The starting design was a nanobody set against a bacterial DUF4268 domain-containing protein, reaching across a helical patch, a loop and the strand that follows it. All structures and outcomes described here were computed, and none was measured at the bench.

Target sequence: MVGKLEPVELREIWKREAPDFTTWLFKNLDVLSEQIGLFLTAIETEKSVGPFNVDIFAEDTNGRPVIIENQLTRTDHDHLGKVLTYLSNLDAKIAIWISTDPRPEHVSAINYLNEVVPQDTKFYLIRVQAYKSR

Starting nanobody: QVQLQESGGGLVQAGGSLRLSCAASGTILSLHQNGWYRQAPGKERELVAGISRRGKQYYADSVKGRFTISRDNAKNTVYLQMNSLKPEDTAVYYCAVYELSDPKGLRSYRYWGQGTQVTVSS

Backbone model:
């Protein structure tokens, strides 16, 4: 069952010389785990799916594939397509789409998908806010 | 080298309790995610309980309310308290740690203990 989209405030702001957001999230996936209440285990970054790369490949509590796609912009149709492509080709049970600005239309699309997929499959669309340290 | 040593398994009657221990060397458990898994004959290994670096606990639905995971940082040991045991809990129980040991942070490594048998008789 999909809950409503909730903002995720990542108070830990990486320093300007730190890795990019995907690398930071990979090393700190427990922050996301606590926000959504799932035991997620990060496995690798940039996992290949044909000509594409999933940002983060992880496992859920049952060892099943989880894909995480980061879009630090407003959501778009292309990334919705990527999320579906990665989930289907990796036989993933959980897809997590992270954006700084989820469009209401994509929130609606994710809710619809969660209504029609098997009970063991779930999509999350999560808003992230980055804070710059002083 | 990471080494995980489970103990505390055995034979117990249904309704009984057992406490499993997993002592670690070559790694610091509190810096990584830890988990207890189990595997019954002919079944896939499944997560029973997990504990995050920050101490947040996670449980499979089948054991929620009956099992408790905990970690003693001074002893570098993770525990699984198993209460109200059922014959369906019969399995080999494995301790796991997920270590981010790649300097570039591109992969994580999962280490397993040898496992300890838990048998619950009716």
């Amino acid at each position: 069952m999909v809950g409503k989209l909730e903002p995720v405030e990542l108070r830990e702001i990486w320093k300007r010389e730190a890795p990019d957001f995907t690398t930071w999230l990979f090393k700190n996936l427990d922050v996301l785990s606590e926000q959504i209440g799932l035991f997620l285990t990060a496995i690798e970054t940039e996992k290949s799916v044909g000509p594409f790369n999933v940002d983060i490949f992880a496992e859920d509590t049952n060892g099943r594939p989880v894909i995480i796609e980061n879009q630090l912009t407003r959501t778009d149709h292309d990334h919705l397509g990527k999320v579906l492509t990665y989930l289907s080709n990796l036989d993933a049970k959980i897809a997590i789409w992270i954006s700084t600005d989820p469009r209401p239309e994509h929130v609606s699309a994710i809710n619809y998908l969660n209504e029609v997929v098997p009970q063991d499959t779930k999509f999350y669309l999560i808003r992230v806010q980055a804070y710059k340290s002083r | 080298q990471v080494q995980l040593q489970e103990s505390g398994g055995g034979l117990v009657q249904a309704g009984g309790s057992l406490r499993l221990s997993c002592a670690a060397s070559g790694t610091i458990l509190s810096l990584h995610q830890n988990g207890w898994y189990r595997q019954a004959p002919g079944k896939e290994r499944e997560l029973v309980a997990g504990i995050s670096r920050r101490g947040k606990q996670y449980y499979a639905d089948s054991v929620k309310g009956r099992f408790t995971i905990s970690r003693d940082n001074a002893k570098n040991t993770v525990y699984l308290q198993m209460n109200s045991l059922k014959p369906e809990d019969t399995a080999v129980y494995y301790c796991a740690v997920y270590e981010l040991s790649d300097p570039k942070g591109l992969r994580s490594y999962r280490y397993w203990g040898q496992g300890t048998q838990v048998t619950v008789s009716s």

Residues are numbered sequentially along each chain rather than by an antibody scheme, and every swap was made in the binder. At the target's helical patch, CDR2 placed Arg53 against Asn28 and Asp30, and Arg54 and Lys56 against Glu34, while Leu100 of CDR3 rested on Phe26 and Lys27. The target's loop residue Phe39 was surrounded by the binder's Gln33, Leu47 and Tyr58. CDR3 ran along the target's strand, with Tyr98 on Thr41, Arg107 paired with Glu44, and Leu106 and Ser108 making backbone hydrogen bonds to Thr45 and Ile43. This design was the first reference, the running best against which each round was compared.

Round 1, S52D/L106Y/R107M, was predicted to weaken binding. The variant could not be placed on the target with confidence, so only the old contacts offered clues. Ser52 of CDR2 had lain near the target's Asp30 and Glu34, where another acid might be repelled. In CDR3, methionine could not replace Arg107's salt bridge to the target's Glu44, and tyrosine added bulk at the strand pairing. Any of these could have contributed, and the reference stayed.

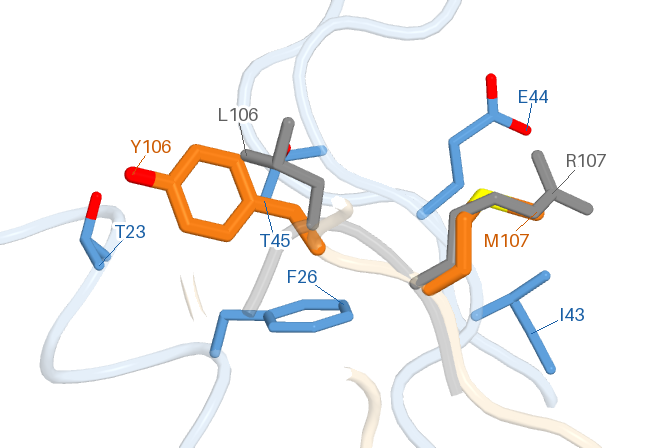
L106Y and R107M near the target's Phe26, Ile43, Glu44 and Thr45, with old side chains in gray, new ones in orange and target residues in blue. These views use one predicted model apiece and draw its polar contacts as dashes; some don't hold up in repeat predictions, and the text doesn't count them.

In round 2, R53E/Y58V/G105Q was predicted to be severely damaging, and again no reliable pose emerged. R53E reversed a charge that had paired with the target's Asp30, Y58V removed a ring from its Leu38 and Phe39, and G105Q added a side chain close to its Phe26 and Lys27. Charge repulsion was a plausible cause, though not an isolated one. The swaps were dropped.

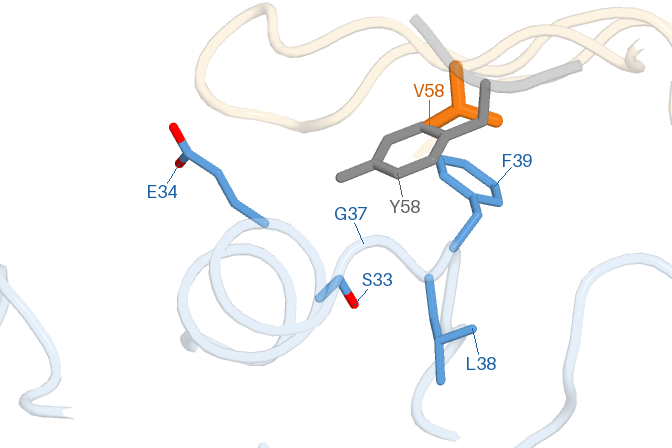
Y58V beside the target's Glu34, Leu38 and Phe39.

Round 3 tested R53K, which was predicted to improve binding. Arginine had hydrogen-bonded to the target's Asn28 and formed a salt bridge with Asp30, whereas lysine bonded to the backbone of its Lys27. The positive charge was retained, and the slimmer side chain may have fitted better against the helix, although the contacts alone did not explain the gain. This variant became the reference.

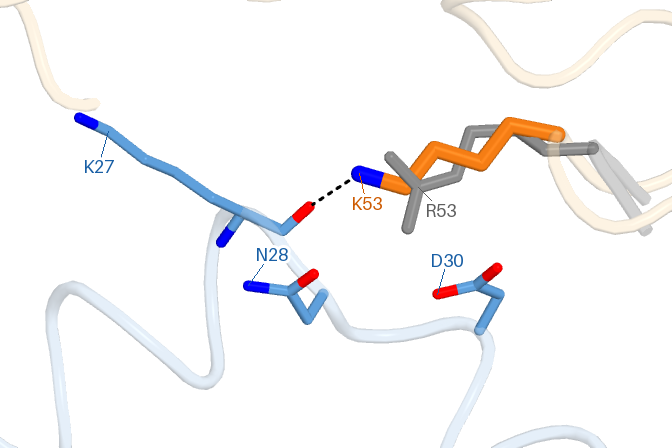
R53K with the target's Lys27, Asn28 and Asp30.

S108L, in round 4, was predicted to impair binding greatly. Ser108 of CDR3 had hydrogen-bonded to the backbone of the target's Ala42 and Ile43, and with leucine there the complex had no dependable arrangement. A bulky hydrophobic group may have been hard to accommodate where the two backbones met. Serine was kept.

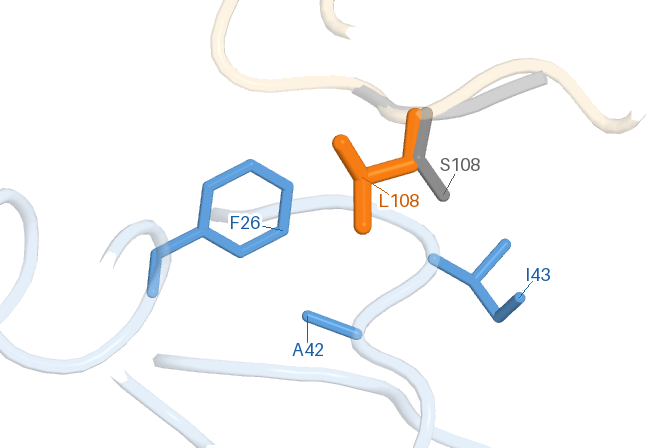
S108L near the target's Phe26, Ala42 and Ile43.

Round 5, R110Y, was predicted to be deleterious. This CDR3 position traded a salt bridge with the target's Glu59 for packing and a hydrogen bond at Thr41. The binder's Tyr98 gained contact with Ala42, but its Gln33 lost a hydrogen bond to Thr41 and its Leu106 came off Phe26. In this pose, the new contacts apparently did not repay the lost ones, and the reference was unchanged.

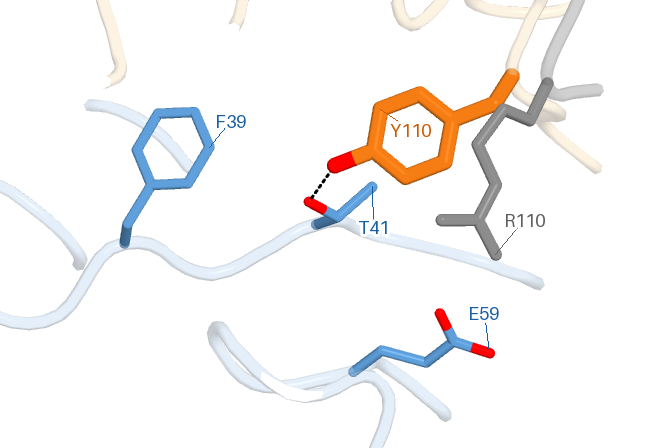
R110Y with the target's Phe39, Thr41 and Glu59.

In round 6, K56Y/Y58G/K104R was predicted to strengthen binding greatly. Lys56 had held no stable contact in the reference, but Tyr56 lay across the target's Ser33, Glu34 and Phe39. Tyr58 had covered the target's Leu38 and Phe39 and bonded to the Glu34 backbone, while Gly58 only brushed Phe39. In effect, an aromatic ring had moved along CDR2, and the glycine may have made room for it. Position 104 in CDR3 had no lasting contact as either lysine or arginine.

Nearby, the binder's Ser52 gained packing and a hydrogen bond at Asp30, and its Gln33 packed against Thr41, although its Arg54 lost the salt bridge to Glu34. The pattern suggested a better seating of CDR2, but no single swap could be credited. All three were carried forward with R53K as the new reference.

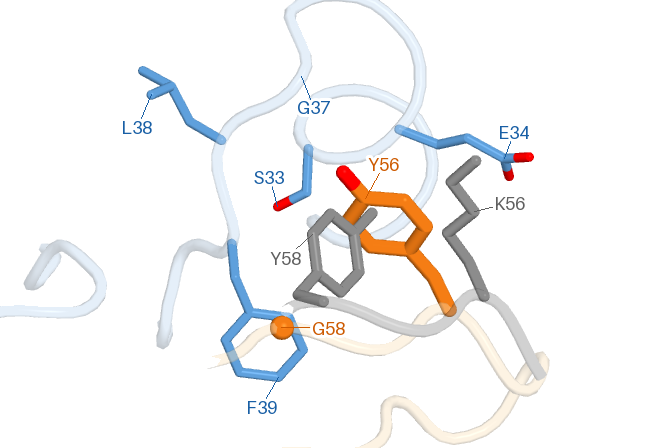
Y58G and K56Y over the target's Ser33, Glu34, Leu38 and Phe39.

Round 7, Q57T, was predicted to be neutral. Glutamine and threonine alike only grazed the target's Phe39, so this CDR2 side chain appeared to matter little. The swap was not adopted.

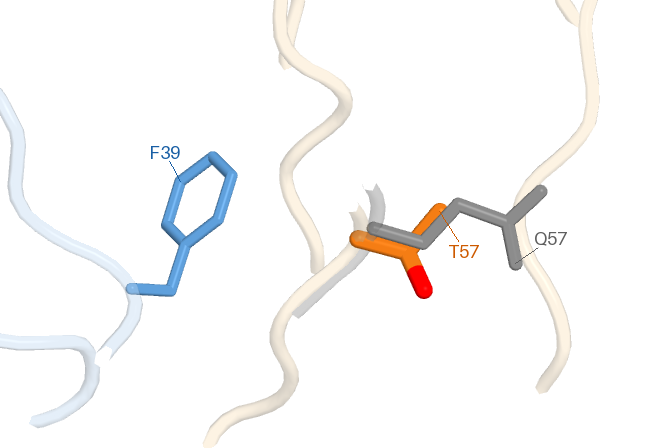
Q57T near the target's Phe39.

The round 8 combination, N34S/D102E/G105K, was predicted to be tolerated, with no real gain. The binder's position 34, in CDR1, stayed out of steady contact. In CDR3, Glu102 formed a salt bridge with the target's Lys27 that the shorter aspartate had not made. Where Gly105 had skimmed the target's Thr45, Lys105 paired with Glu44 and bonded to the Glu46 backbone. Exposed charge pairs often yield little because they compete with water, which may have applied here. The reference stood.

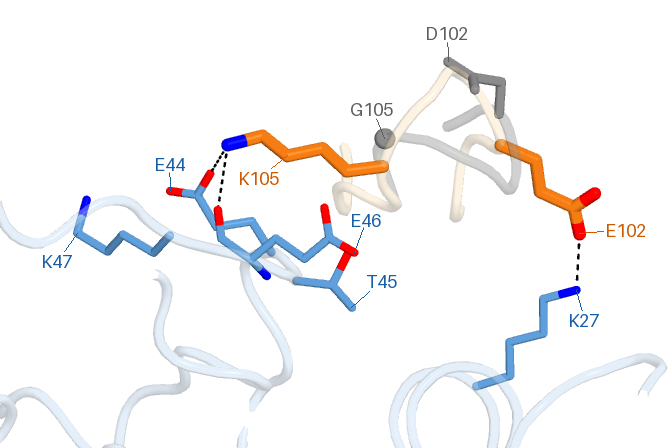
G105K and D102E with the target's Lys27, Glu44, Thr45 and Glu46.

Round 9 took G105K alone, and it was predicted to leave binding essentially unchanged. This time the lysine only brushed the target's Glu46, suggesting that its earlier salt bridge was not a firm feature. Glycine was retained.

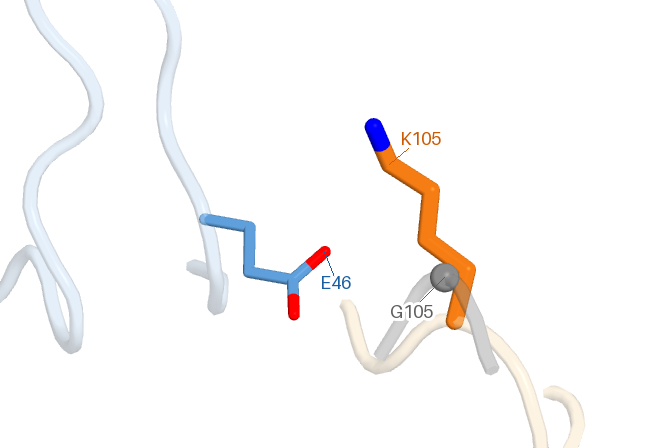
G105K near the target's Glu46.

In round 10, S52P was predicted to be strongly deleterious. Proline packed against the target's Phe39 but had no hydroxyl to continue the serine's hydrogen bond to Asp30. Its neighbors also let go of the helix: Lys53 lost its bond to the target's Asn28, and Arg54 came away from Asp30 and Val31. The binder's Asp61 gained a backbone bond to the target's Asn62. Both the missing hydroxyl and proline's rigid backbone may have unsettled CDR2, and the swap was discarded.

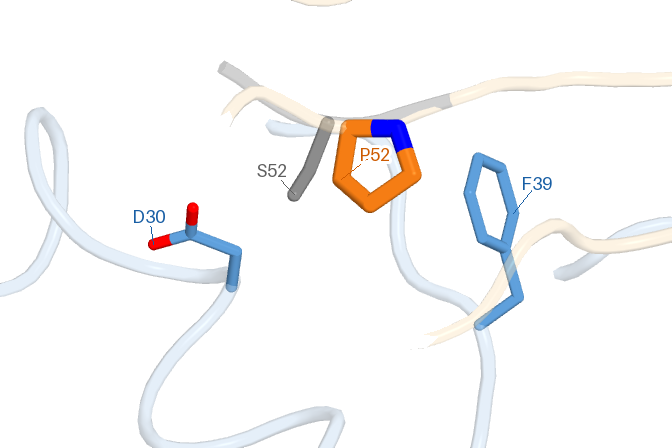
S52P with the target's Asp30 and Phe39.

Round 11, G58L/Y98E/R107L, was predicted to bind much more weakly. Leu58 filled space over the target's Leu38 and Phe39, Glu98 still met Thr41 but without an aromatic face, and Leu107 touched Glu44 without pairing with its charge. The binder's Gln33 and Tyr56 gained bonds to the target's loop backbone, while packing was lost at the target's Thr41, Thr61 and Phe26. That spread suggested a shifted pose, with no one swap clearly responsible. None was kept.

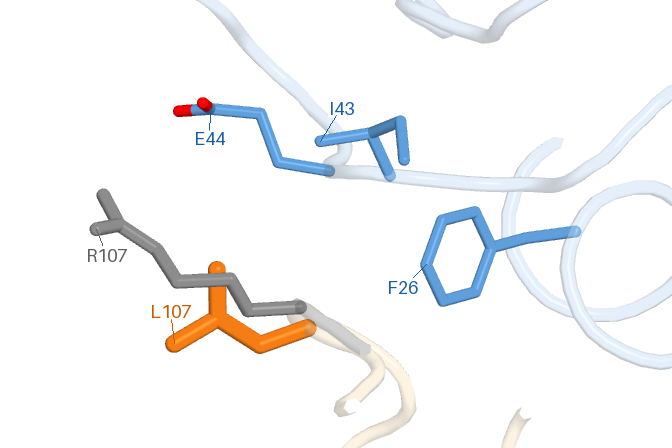
R107L near the target's Phe26, Ile43 and Glu44.

G50T, in round 12, was predicted to be neutral. Threonine at this CDR2 position packed against the target's Phe39, which glycine had hardly reached. The binder's Ser52 also met that ring, and its Asp61 contacted the target's Asn62. There was evidently room for a small side chain, but the added contacts brought no predicted benefit and the reference remained.

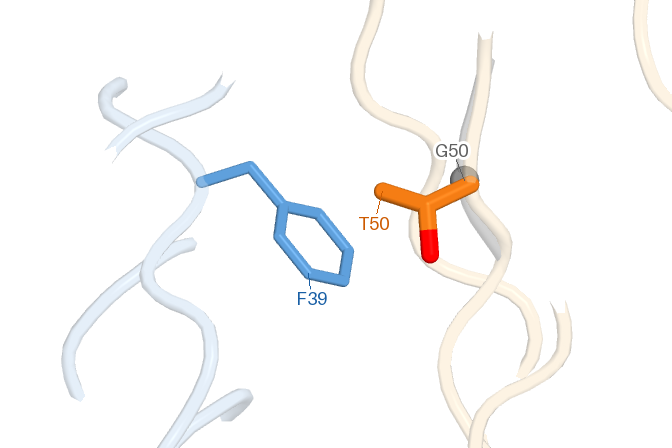
G50T against the target's Phe39.

Round 13 returned to R110Y, which on this reference was predicted to be tolerated. Arg110 no longer held the target's Glu59, so there was no salt bridge to lose, a likely reason for the difference from round 5. Tyrosine lightly touched the target's Thr41 and Ile43, while the binder's Gln33 lost packing on Thr41 and its Asp61 bonded to Asn62. Arginine stayed.

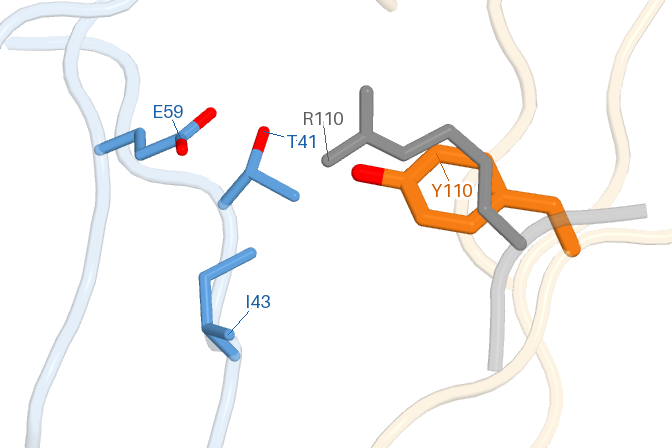
R110Y with the target's Thr41, Ile43 and Glu59.

In round 14, S108D was predicted to make little difference to binding. Aspartate kept none of the serine's bonds to the target's Ala42 and Ile43. The binder's Leu106 also lost hold of Thr45 and Lys27, and its Gln33 lost packing on Thr41, with gains only between its Asp61 and the target's Asn62. The contacts did not account for so mild an outcome. It did suggest that leucine's earlier penalty involved more than lost hydrogen bonds, though the reference had changed in between. The swap was not carried forward.

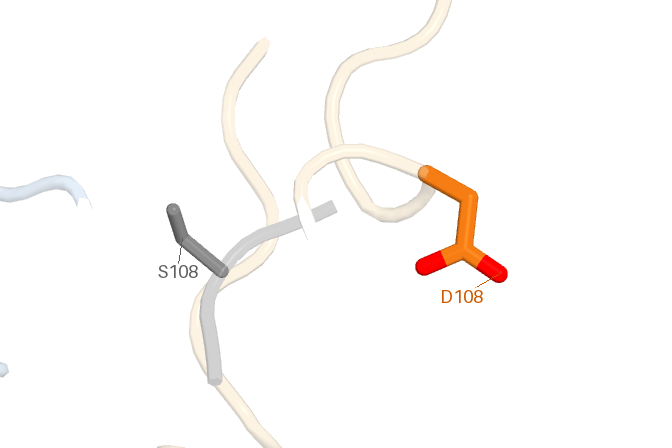
S108D, with the old binder laid onto the new pose and no target residue close enough to be drawn.

Round 15, Q33G/G50N/Y98N, was predicted to be highly damaging. Gln33 of CDR1 had packed against the target's Phe39 and Thr41 and hydrogen-bonded to the latter, all of which glycine gave up. Asn50 and Ser52 now touched the target's Phe39, and Asn98 still reached Thr41, though with a smaller side chain. Thinner coverage of this central patch was a reasonable explanation, but the swaps were not separated. The reference held.

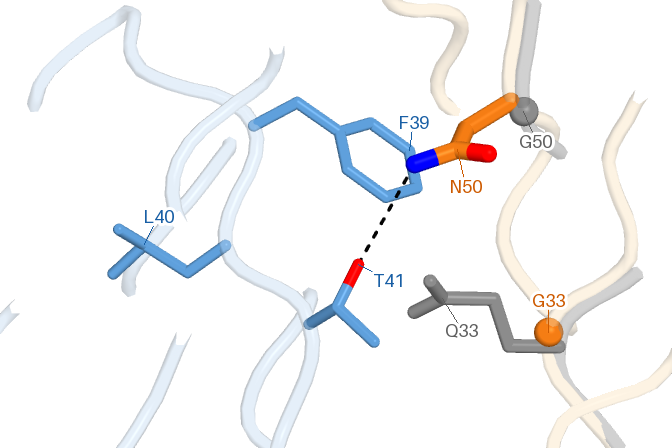
Q33G and G50N near the target's Phe39, Leu40 and Thr41.

In round 16, Q33L/S52V/Y56K was predicted to weaken binding sharply, and no trustworthy pose was found. Leucine and valine could not supply the side-chain hydrogen bonds to the target's Thr41 and Asp30, and lysine removed the ring spanning its Ser33, Glu34 and Phe39. With several anchors altered together, their shares could not be judged, and the variant was set aside.

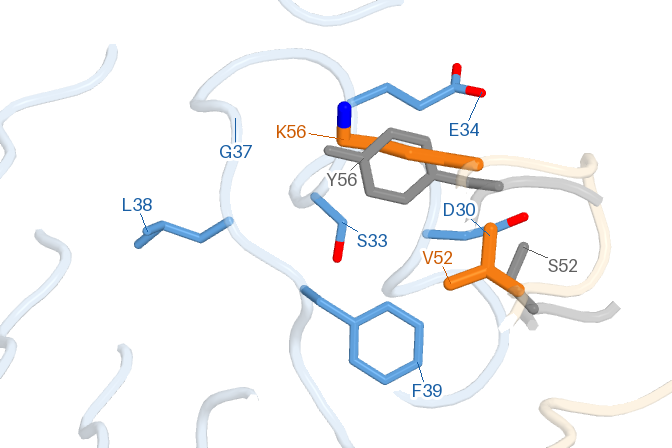
Y56K and S52V near the target's Asp30, Ser33, Glu34 and Phe39.

Round 17, Y59W, was predicted to be neutral. Either ring at this CDR2 position made only glancing contact with the target's Thr61, so the larger one apparently had little to gain. Tyrosine was retained.

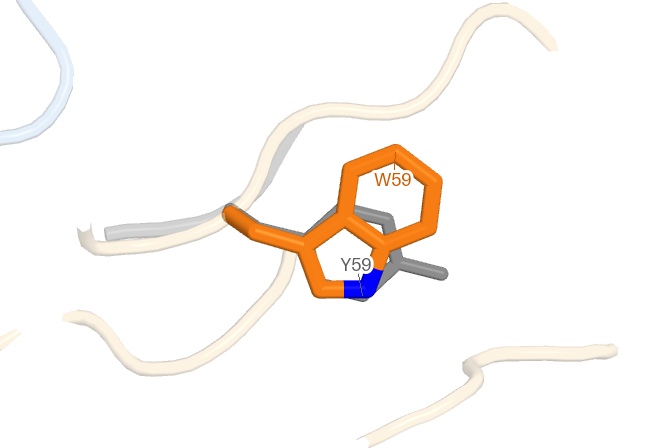
Y59W, with no target residue close enough to be drawn.

The best design overall was the round 6 reference, carrying R53K/K56Y/Y58G/K104R. It was predicted to bind much more tightly than the start, with a confidently modelled interface.

Final nanobody: QVQLQESGGGLVQAGGSLRLSCAASGTILSLHQNGWYRQAPGKERELVAGISKRGYQGYADSVKGRFTISRDNAKNTVYLQMNSLKPEDTAVYYCAVYELSDPRGLRSYRYWGQGTQVTVSS

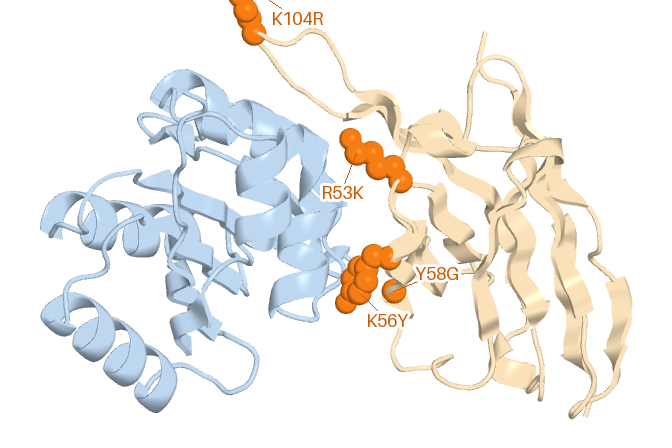
The whole final complex, with the target in pale blue, the binder in pale orange and the side chains that differ from the start as orange spheres.

Taken together, the predictions favored a CDR2 that met the target's helical patch with polar and positive groups. Small, hydroxyl-bearing Ser52 bonded to Asp30, Lys53 bonded to Lys27 and Asn28, and Arg54 paired with Glu9 and Asp30. They also favored an aromatic Tyr56 over the target's Ser33, Glu34 and Phe39, in company with glycine at 58. The binder's Gln33 and Tyr98 covered Thr41, with Gln33 also on Phe39, and framework Leu47 rested on Thr61. In CDR3, the favored design kept Leu100 and Leu106 on the target's Phe26 and Lys27, positive Arg107 at Glu44, and backbone pairing along the strand, although aspartate at 108 showed that this pairing could loosen at little predicted cost.

The clearest things to avoid were proline at binder position 52 and leucine at 108. Acids facing the target's Asp30, and removal of the binder's Gln33, Tyr98 or Arg107, were disfavored only within combined swaps. Extra charge pairs from binder positions 102 and 105, and the changes tried at 57 and 59, offered no predicted advantage.